# Editing a minibinder against a bacterial DUF6998 protein

The target is a bacterial DUF6998 domain-containing protein, possibly a single domain of it.

Target sequence: MLRTHVSTKNDNACRDGAATTNAPAAGEPSARHARAMELLRSAKALAQEYRAVTGKPLGITGEVAEYEAARLLGLELTVARQAGFDAIEQDGGDAPRRLQIKGRCLQNGSKKGQQLGSIDITKEWDAVLMVLLDENFDAREIYEAERGAVIAALAAPGSKARNERGSLAVSKVKAIGRIRWRR

Starting binder sequence: SRAELIRRVRGRAKALIYVAVRQKAEASGDSSGMLEEAEELMAIVDEAIESMSEEELRELLRELERILSQ

Predicted complex (target, then binder):
């Protein structure tokens, strides 16, 4: 129901209860706003407690990338710190695939030479997913690069992104991988 | 534009919610249902955002950016 255009533009007596008397009742926008704000306040408190306990910064880009990949590809996220991978993909009758997930935010305008975060090749994972997020943290593309291709790329000489700690450029992952999802 | 503000607010709320749900799961040692929980919480936010004025969206965006930059 579109009552909004009635109250705001024609209430020249405005101050009085006009704005307040036009305020929605329970179940109205103000009540929904209050519920959402309470939810976000609780989420903030939980995130801050984690940071205080662990001494670690929030991993915003990485966390969103993991959830976006899991939501879009049907993955099962893991919380096990020593697992060495971020998610499992069940592939019907095949053994589950263990995936590392790396996220990067794309900016308006080109960002050449963007690097992924470190990929630890000593851990037991089968592929890396690269999740490219727009400036609003929405996924735009997801690429997958198999373990063998990643290891070969990190061992290749001459790359500026070569591997200065297990890092690959976004463009390299596109080149050695394949698209899994795009908006 | 209002649509652009909504996208900015929604994305940052999503980021905060995902971080919080992950940390709750990590503290309990139970990751089952993390994705579903995050989606349920986002539905509450999405419903509220659809009825906010541009001024309310800008204020919420400012607060979310402050939280996420810390």
């Amino acid at each position: 129901m579109l009552r909004t255009h009635v109250s705001t533009k024609n209430d020249n007596a405005c101050r009085d209860g006009a704005a307040t008397t036009n305020a929605p009742a329970a179940g109205e926008p103000s009540a929904r706003h209050a519920r959402a704000m309470e939810l976000l306040r609780s989420a903030k408190a939980l995130a801050q407690e984690y940071r205080a306990v662990t001494g670690k910064p929030l991993g915003i880009t990485g966390e969103v990338a993991e959830y976006e990949a899991a939501r879009l590809l049907g993955l099962e996220l893991t919380v096990a710190r020593q697992a060495g991978f971020d998610a499992i993909e069940q592939d019907g009758g095949d053994a589950p695939r263990r995936l590392q997930i790396k996220g990067r935010c794309l900016q308006n305008g080109s960002k050449k030479g963007q690097q992924l975060g470190s990929i630890d090749i000593t851990k037991e994972w089968d592929a890396v997913l690269m999740v490219l997020l727009d400036e609003n943290f929405d996924a735009r593309e997801i690429y997958e690069a198999e373990r063998g291709a990643v290891i070969a790329a990190l061992a290749a000489p001459g790359s500026k992104a070569r591997n200065e700690r297990g890092s690959l450029a976004v463009s390299k992952v596109k080149a050695i991988g394949r698209i899994r999802w795009r908006r | 534009s209002r649509a652009e503000l909504i996208r900015r607010v929604r994305g940052r709320a999503k980021a905060l919610i995902y971080v919080a749900v992950r940390q709750k799961a990590e503290a309990s040692g139970d990751s089952s249902g993390m994705l579903e929980e995050a989606e349920e919480l986002m539905a509450i936010v999405d419903e509220a955002i659809e009825s906010m004025s541009e001024e309310e969206l800008r204020e919420l965006l400012r607060e979310l950016e402050r939280i996420l930059s810390q």

All structures and binding outcomes described here are computational predictions, and none comes from an experiment.

## Helices 1 and 2 and the following loop

The first mutant carries R7→H. Given this edit, the model expects weaker binding than for the starting design, which serves as the initial reference. Arginine and histidine alike only graze target N136 from helix 1. Binder L35 loses its contact with target R71 some way off, but nothing local explains the decline. The edit is dropped.

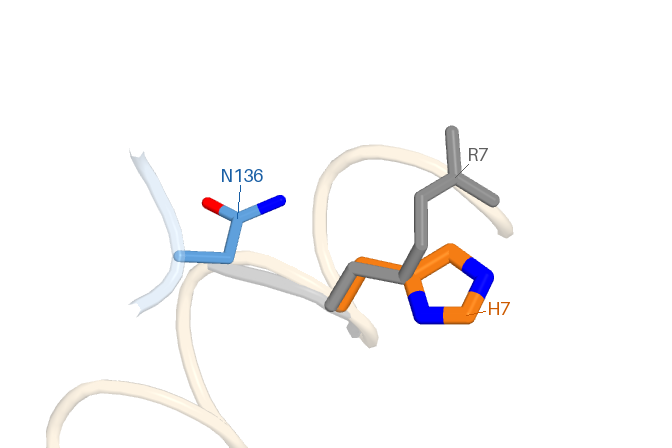
R7→H beside target N136, with the old side chain in gray, the new one in orange and target residues in blue. Throughout, dashed lines are the polar contacts of just the one model drawn; the description keeps to bonds found in a majority of the models.

For E26→R + S51→E, the predicted binding outlook is positive. On helix 1, E26 hardly reaches the target, whereas R26 forms salt bridges with target E63 and E66 and rests against V79. On helix 2, position 51 trades contact with target P29 for a salt bridge to R32. Both new charges complement their surroundings, though neither can be credited alone. This mutant becomes the reference.

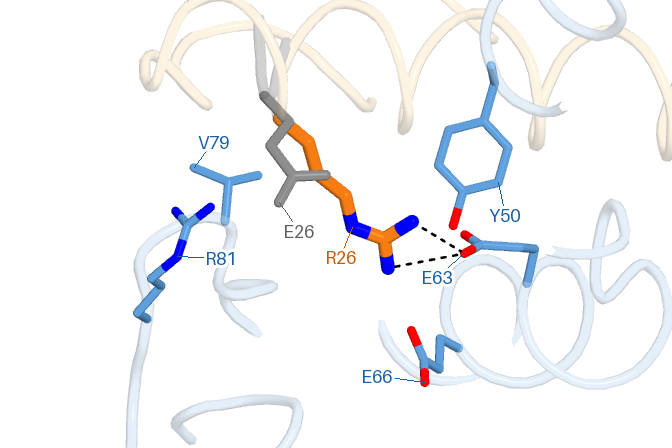
E26→R with target Y50, E63, E66, V79 and R81.

After M52→R, predicted binding deteriorates sharply. M52, in the loop after helix 2, lies against target H33. Arginine keeps that contact and adds hydrogen bonds to target H33 and the P29 backbone, but binder V45 and L60 lose target L40, and binder L16 loses target K44. The lost packing may outweigh the new bonds, and a positive charge may sit poorly near target R32. M52 stays.

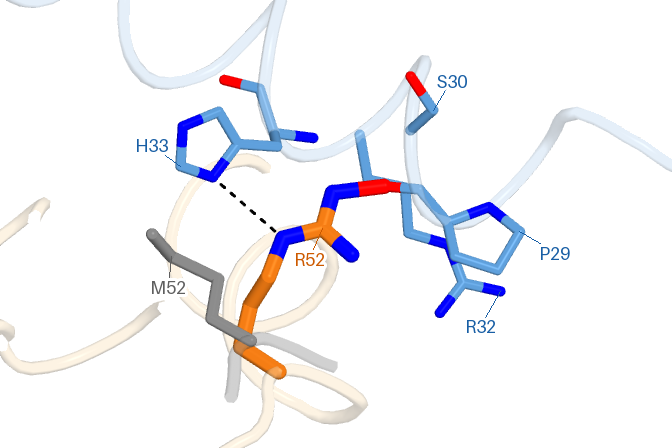
M52→R with target P29, S30, R32 and H33.

E51→D is predicted to leave an equally good binder. The shorter aspartate still pairs with target R32, suggesting that either acid serves here. Nearby, binder E47 gives up its salt bridge to that arginine while binder A48 comes against it. The reference keeps E51.

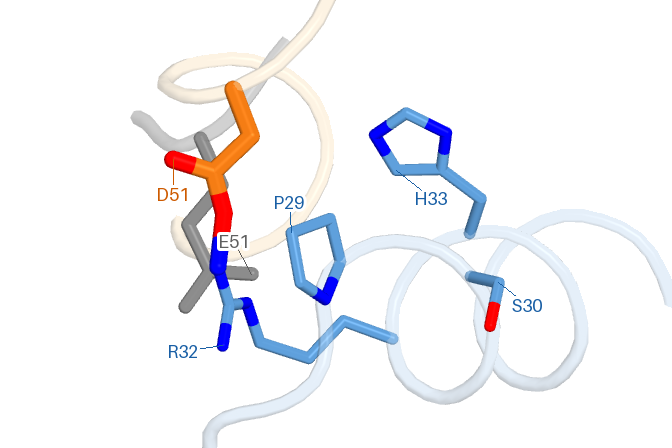
E51→D with target P29, S30, R32 and H33.

## The middle of helix 1

The computed verdict on V19→F is beneficial. Valine contacts target I60 and E63, while phenylalanine spreads across target A47, Y50, L58 and I60. The larger ring probably fills this mostly nonpolar surface better, enough to offset losses elsewhere, including the contact between binder A20 and target L46. The mutant is the new reference.

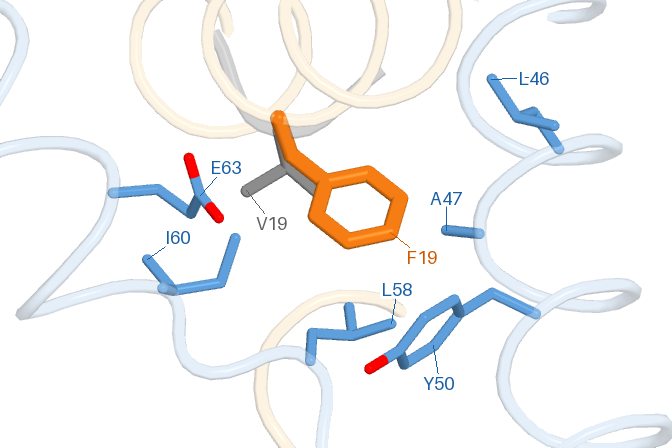
V19→F among target L46, A47, Y50, L58, I60 and E63.

Incorporating L16→I is expected to reduce affinity greatly. Leucine lies against target A43 and K44, but isoleucine retains only A43, and binder V45 and I67 lose target L40 and Q48, respectively. The two side chains are equal in size, so shape is the likely cause: isoleucine branches closer to the backbone and fits differently within a helix. L16 is retained.

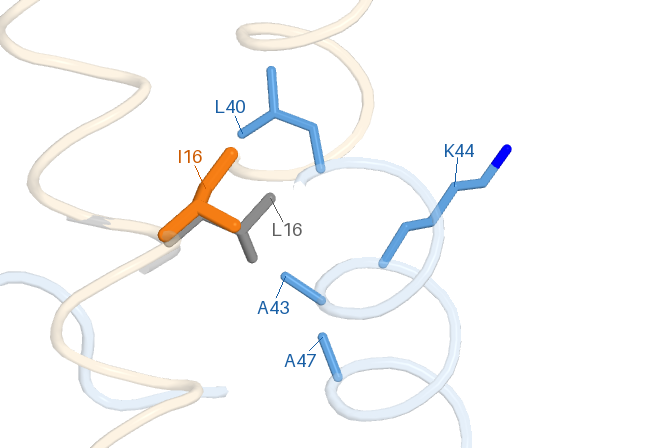
L16→I with target L40, A43, K44 and A47.

Given Q23→H, the model expects essentially unaltered binding. Histidine preserves glutamine's contact with target Y50 and also reaches L46. The added contact brings no evident advantage, and Q23 stays.

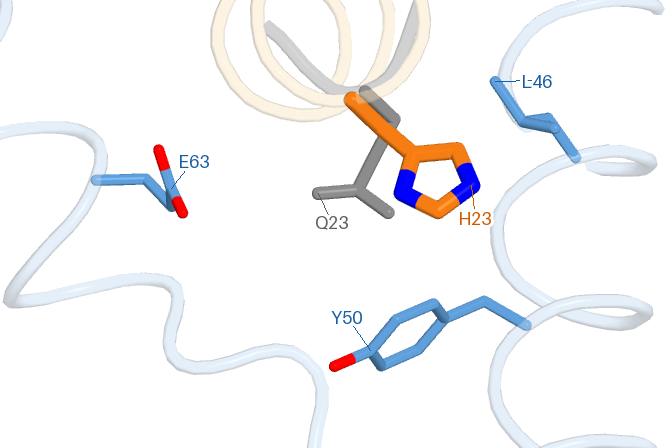
Q23→H with target L46, Y50 and E63.

## Charged patches and the edges of the interface

For E63→D, on binder helix 3, the predicted outlook is neutral. Glutamate both lies along target K44 and forms a salt bridge with it, while aspartate keeps only the bridge. Binder Q70 also gains a hydrogen bond to target R51. The longer side chain appears dispensable, and the reference is unchanged.

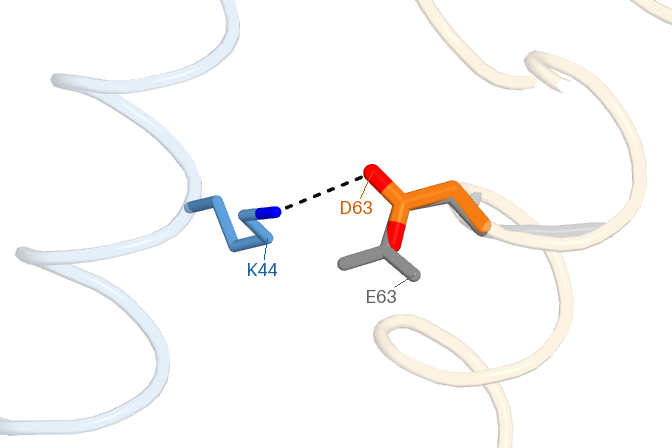
Binder E63→D opposite target K44.

Modelled binding remains comparable after R26→N + L41→K. Asparagine gives up the salt bridge to target E63 and only brushes V79. On helix 2, lysine meets target L39 as leucine does, presumably through its hydrocarbon stem. The bridge from binder position 26 may therefore be inessential, although the second edit or new contacts elsewhere could mask its loss. Neither edit is carried forward.

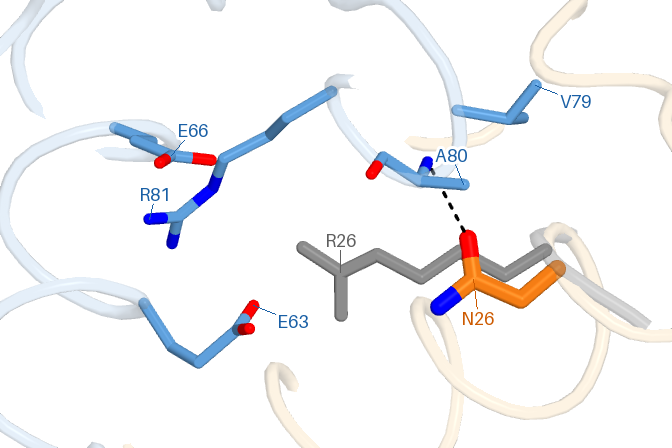
R26→N with target E63, E66, V79, A80 and R81.

R22→L is predicted to leave a much weaker binder. From helix 1, arginine forms salt bridges with target E63 and E66, donates a hydrogen bond to the T78 backbone and contacts Y67 and L77. Leucine merely rests against target E63. It probably leaves this acidic patch short of a countercharge, even though binder Q23 and R26 pick up polar contacts there. The edit is rejected.

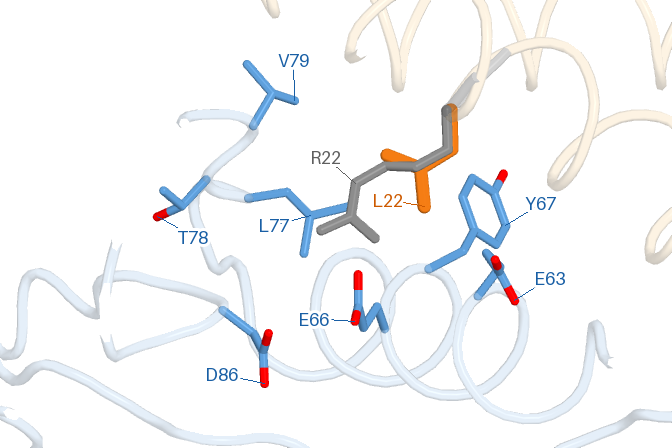
R22→L with target residues including E63, E66, Y67, L77 and T78.

The model judges R7→D inconsequential. Aspartate, like arginine, makes only glancing contact with target N136. Tolerance of a charge reversal suggests that charge matters little at this edge, so losing a positive charge is unlikely to explain the earlier histidine result. R7 stays.

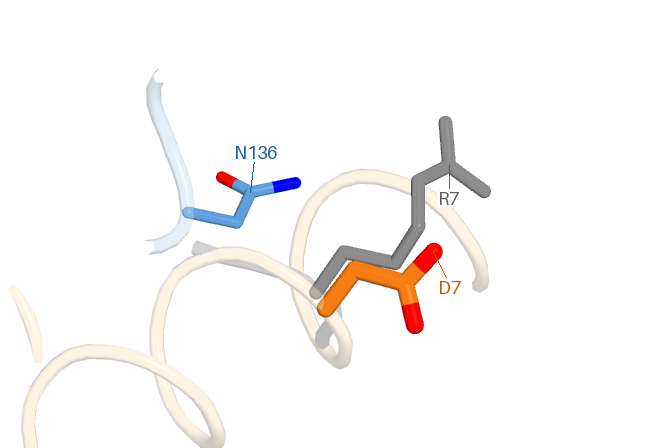
R7→D beside target N136.

## The binder's loops

Incorporating S31→F + M52→W is not expected to alter affinity appreciably. F31 keeps serine's contact with target V79 and adds A80. M52 only skims the target in this reference, whereas W52 lies across target H33, A36 and M37 and hydrogen-bonds to H33. Against these gains, binder R22 loses target L77 and T78, and binder R26 loses target V79. The effects may cancel, and neither edit is kept.

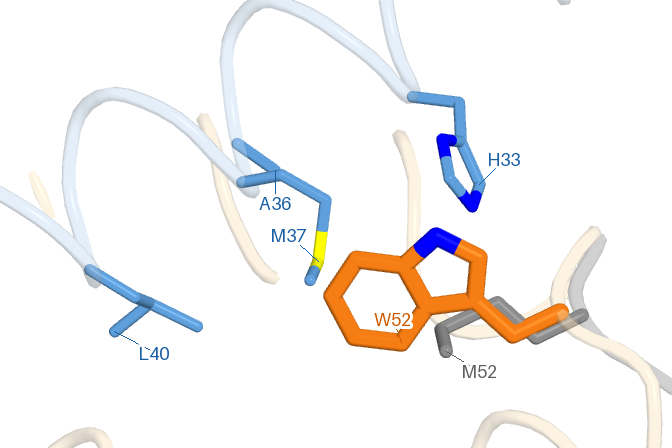
M52→W with target H33, A36, M37 and L40.

## Basic side chains on helix 1

Given R22→K, the model expects improved binding. Lysine keeps the salt bridges to target E63 and E66 while shedding arginine's contacts with Y67, L77 and T78. Helix 1 also changes its contacts elsewhere: binder R7, R12 and K14 gain target N136, I60 and V64, respectively, while binder R12 and A15 leave target F137. The slimmer side chain may let the helix settle better without sacrificing charge pairing. This mutant becomes the reference.

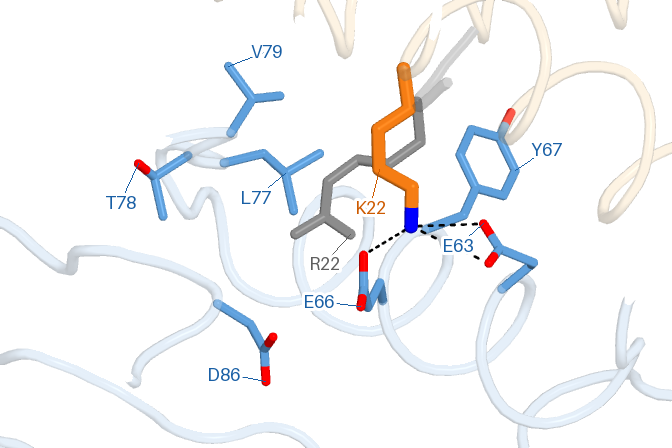
R22→K with target residues including E63, E66, Y67, L77 and T78.

For K22→N, the predicted outlook is strongly negative. Asparagine hydrogen-bonds to target E63 and contacts Y67, but the salt bridges disappear. With both a nonpolar and a neutral polar side chain faring badly, this position appears to need a positive charge on a long side chain. K22 is retained.

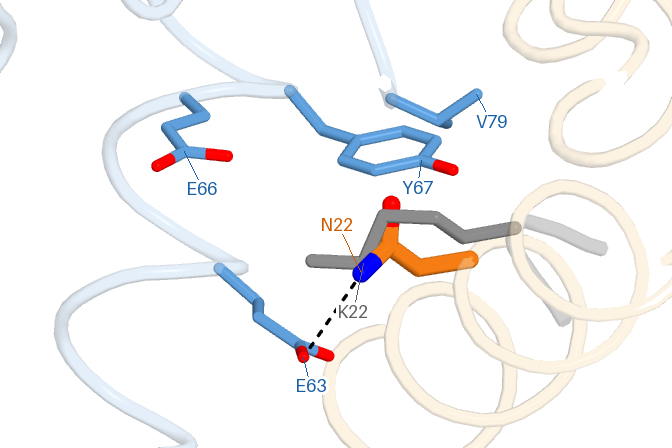
K22→N with target E63, E66, Y67 and V79.

After R7→K, predicted binding remains comparable. Arginine now rests against target N136, and lysine does the same with the same charge. Binder F19 and I67 gain contacts with target A47 and Q48, respectively, to no clear benefit. The reference keeps R7.

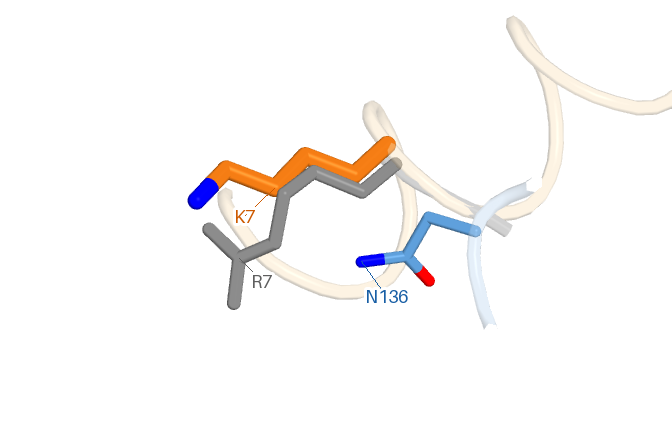
R7→K beside target N136.

## Around target L40 and along helix 1

L64→Y leaves the design about as good a binder in the model. On helix 3, leucine contacts target K44, whereas tyrosine only grazes target L40. Binder L16 also loses target K44, while binder I17 gains target L40. The ring seems to redistribute packing without improving it, and L64 stays.

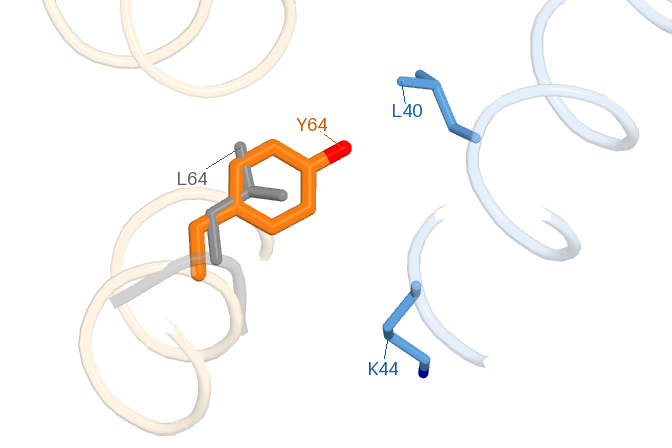
L64→Y with target L40 and K44.

The computed verdict on I17→H is detrimental. Isoleucine lies loosely beside target L39, L40 and A43, and histidine makes fuller contact with both leucines. A polar ring is probably a poor match for this nonpolar patch, however. Binder F19 also loses target L46 and E63, and binder K14 ends up near the like charge of target R71. I17 is retained.

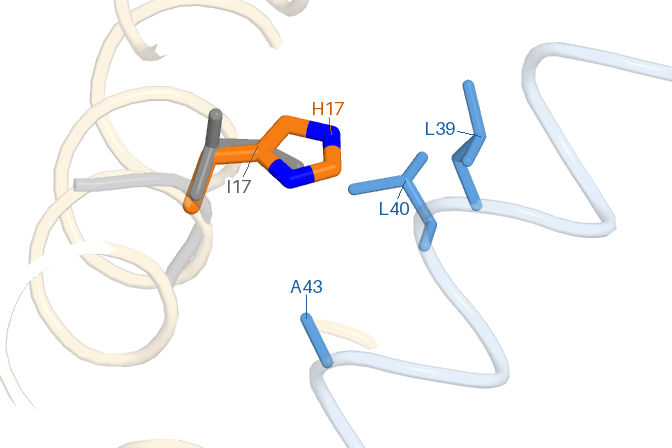
I17→H with target L39, L40 and A43.

Incorporating K24→R is predicted to leave affinity much the same. Neither side chain makes lasting contact with the target from this helix 1 position, which fits the lack of effect. The edit is not adopted.

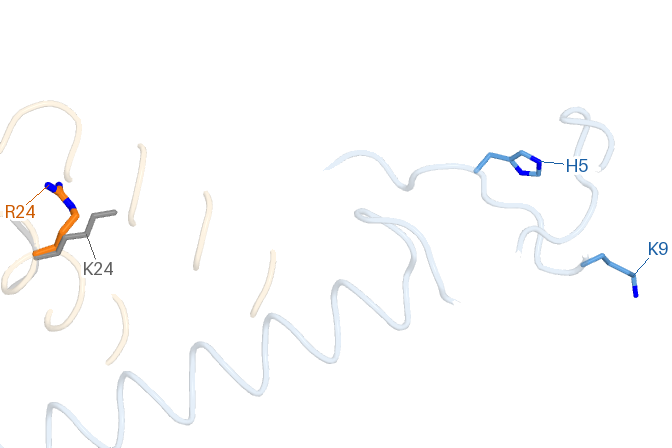
K24→R shown with target H5 and K9.

## The complete interface

The best design carries V19→F + R22→K + E26→R + S51→E. It is predicted to bind far better than the starting design, and its interface is modelled with confidence.

Final binder sequence: SRAELIRRVRGRAKALIYFAVKQKARASGDSSGMLEEAEELMAIVDEAIEEMSEEELRELLRELERILSQ

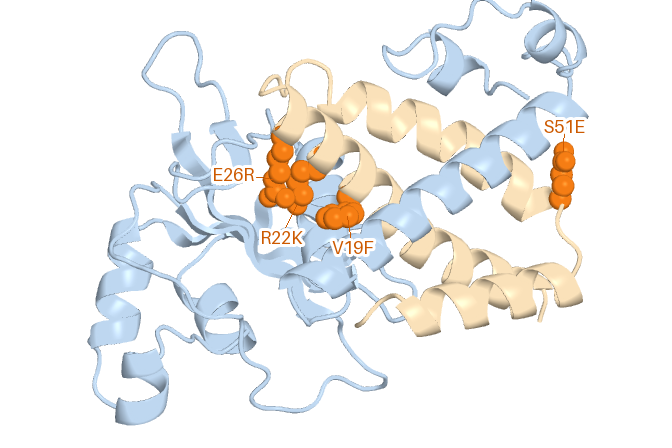
The final complex, with the target in pale blue, the binder in pale orange and side chains that differ from the start as orange spheres.

The predictions favor a binder whose first helix matches adjoining nonpolar and acidic surfaces on the target. On the nonpolar side, they favor phenylalanine at binder position 19, against target L46, Y50 and L58; leucine at 16, against target A43 and K44; and a nonpolar side chain at 17. On the acidic side, they favor a positive charge at binder position 22 to pair with target E63 and E66, with lysine preferred to arginine.

Other modelled contacts support this core, although no edit tests them. Binder K14 forms salt bridges with target E68 and D138, binder Y18 lies against target Y67 and L77, and binder M34, L35, I44 and V45 supply nonpolar packing from helix 2. Arginine at binder position 26 and an acid at 51 are favored together, with their separate contributions unresolved. Either acid serves at binder position 51 or 63.

The predictions argue against an uncharged residue at binder position 22, isoleucine at 16, arginine at 52, and histidine at 7 or 17. Larger rings at 23, at 64, or at 31 and 52 together offer no predicted gain. What they favor is side-chain shape and charge suited to each patch of the target, since added contact alone often fails to help.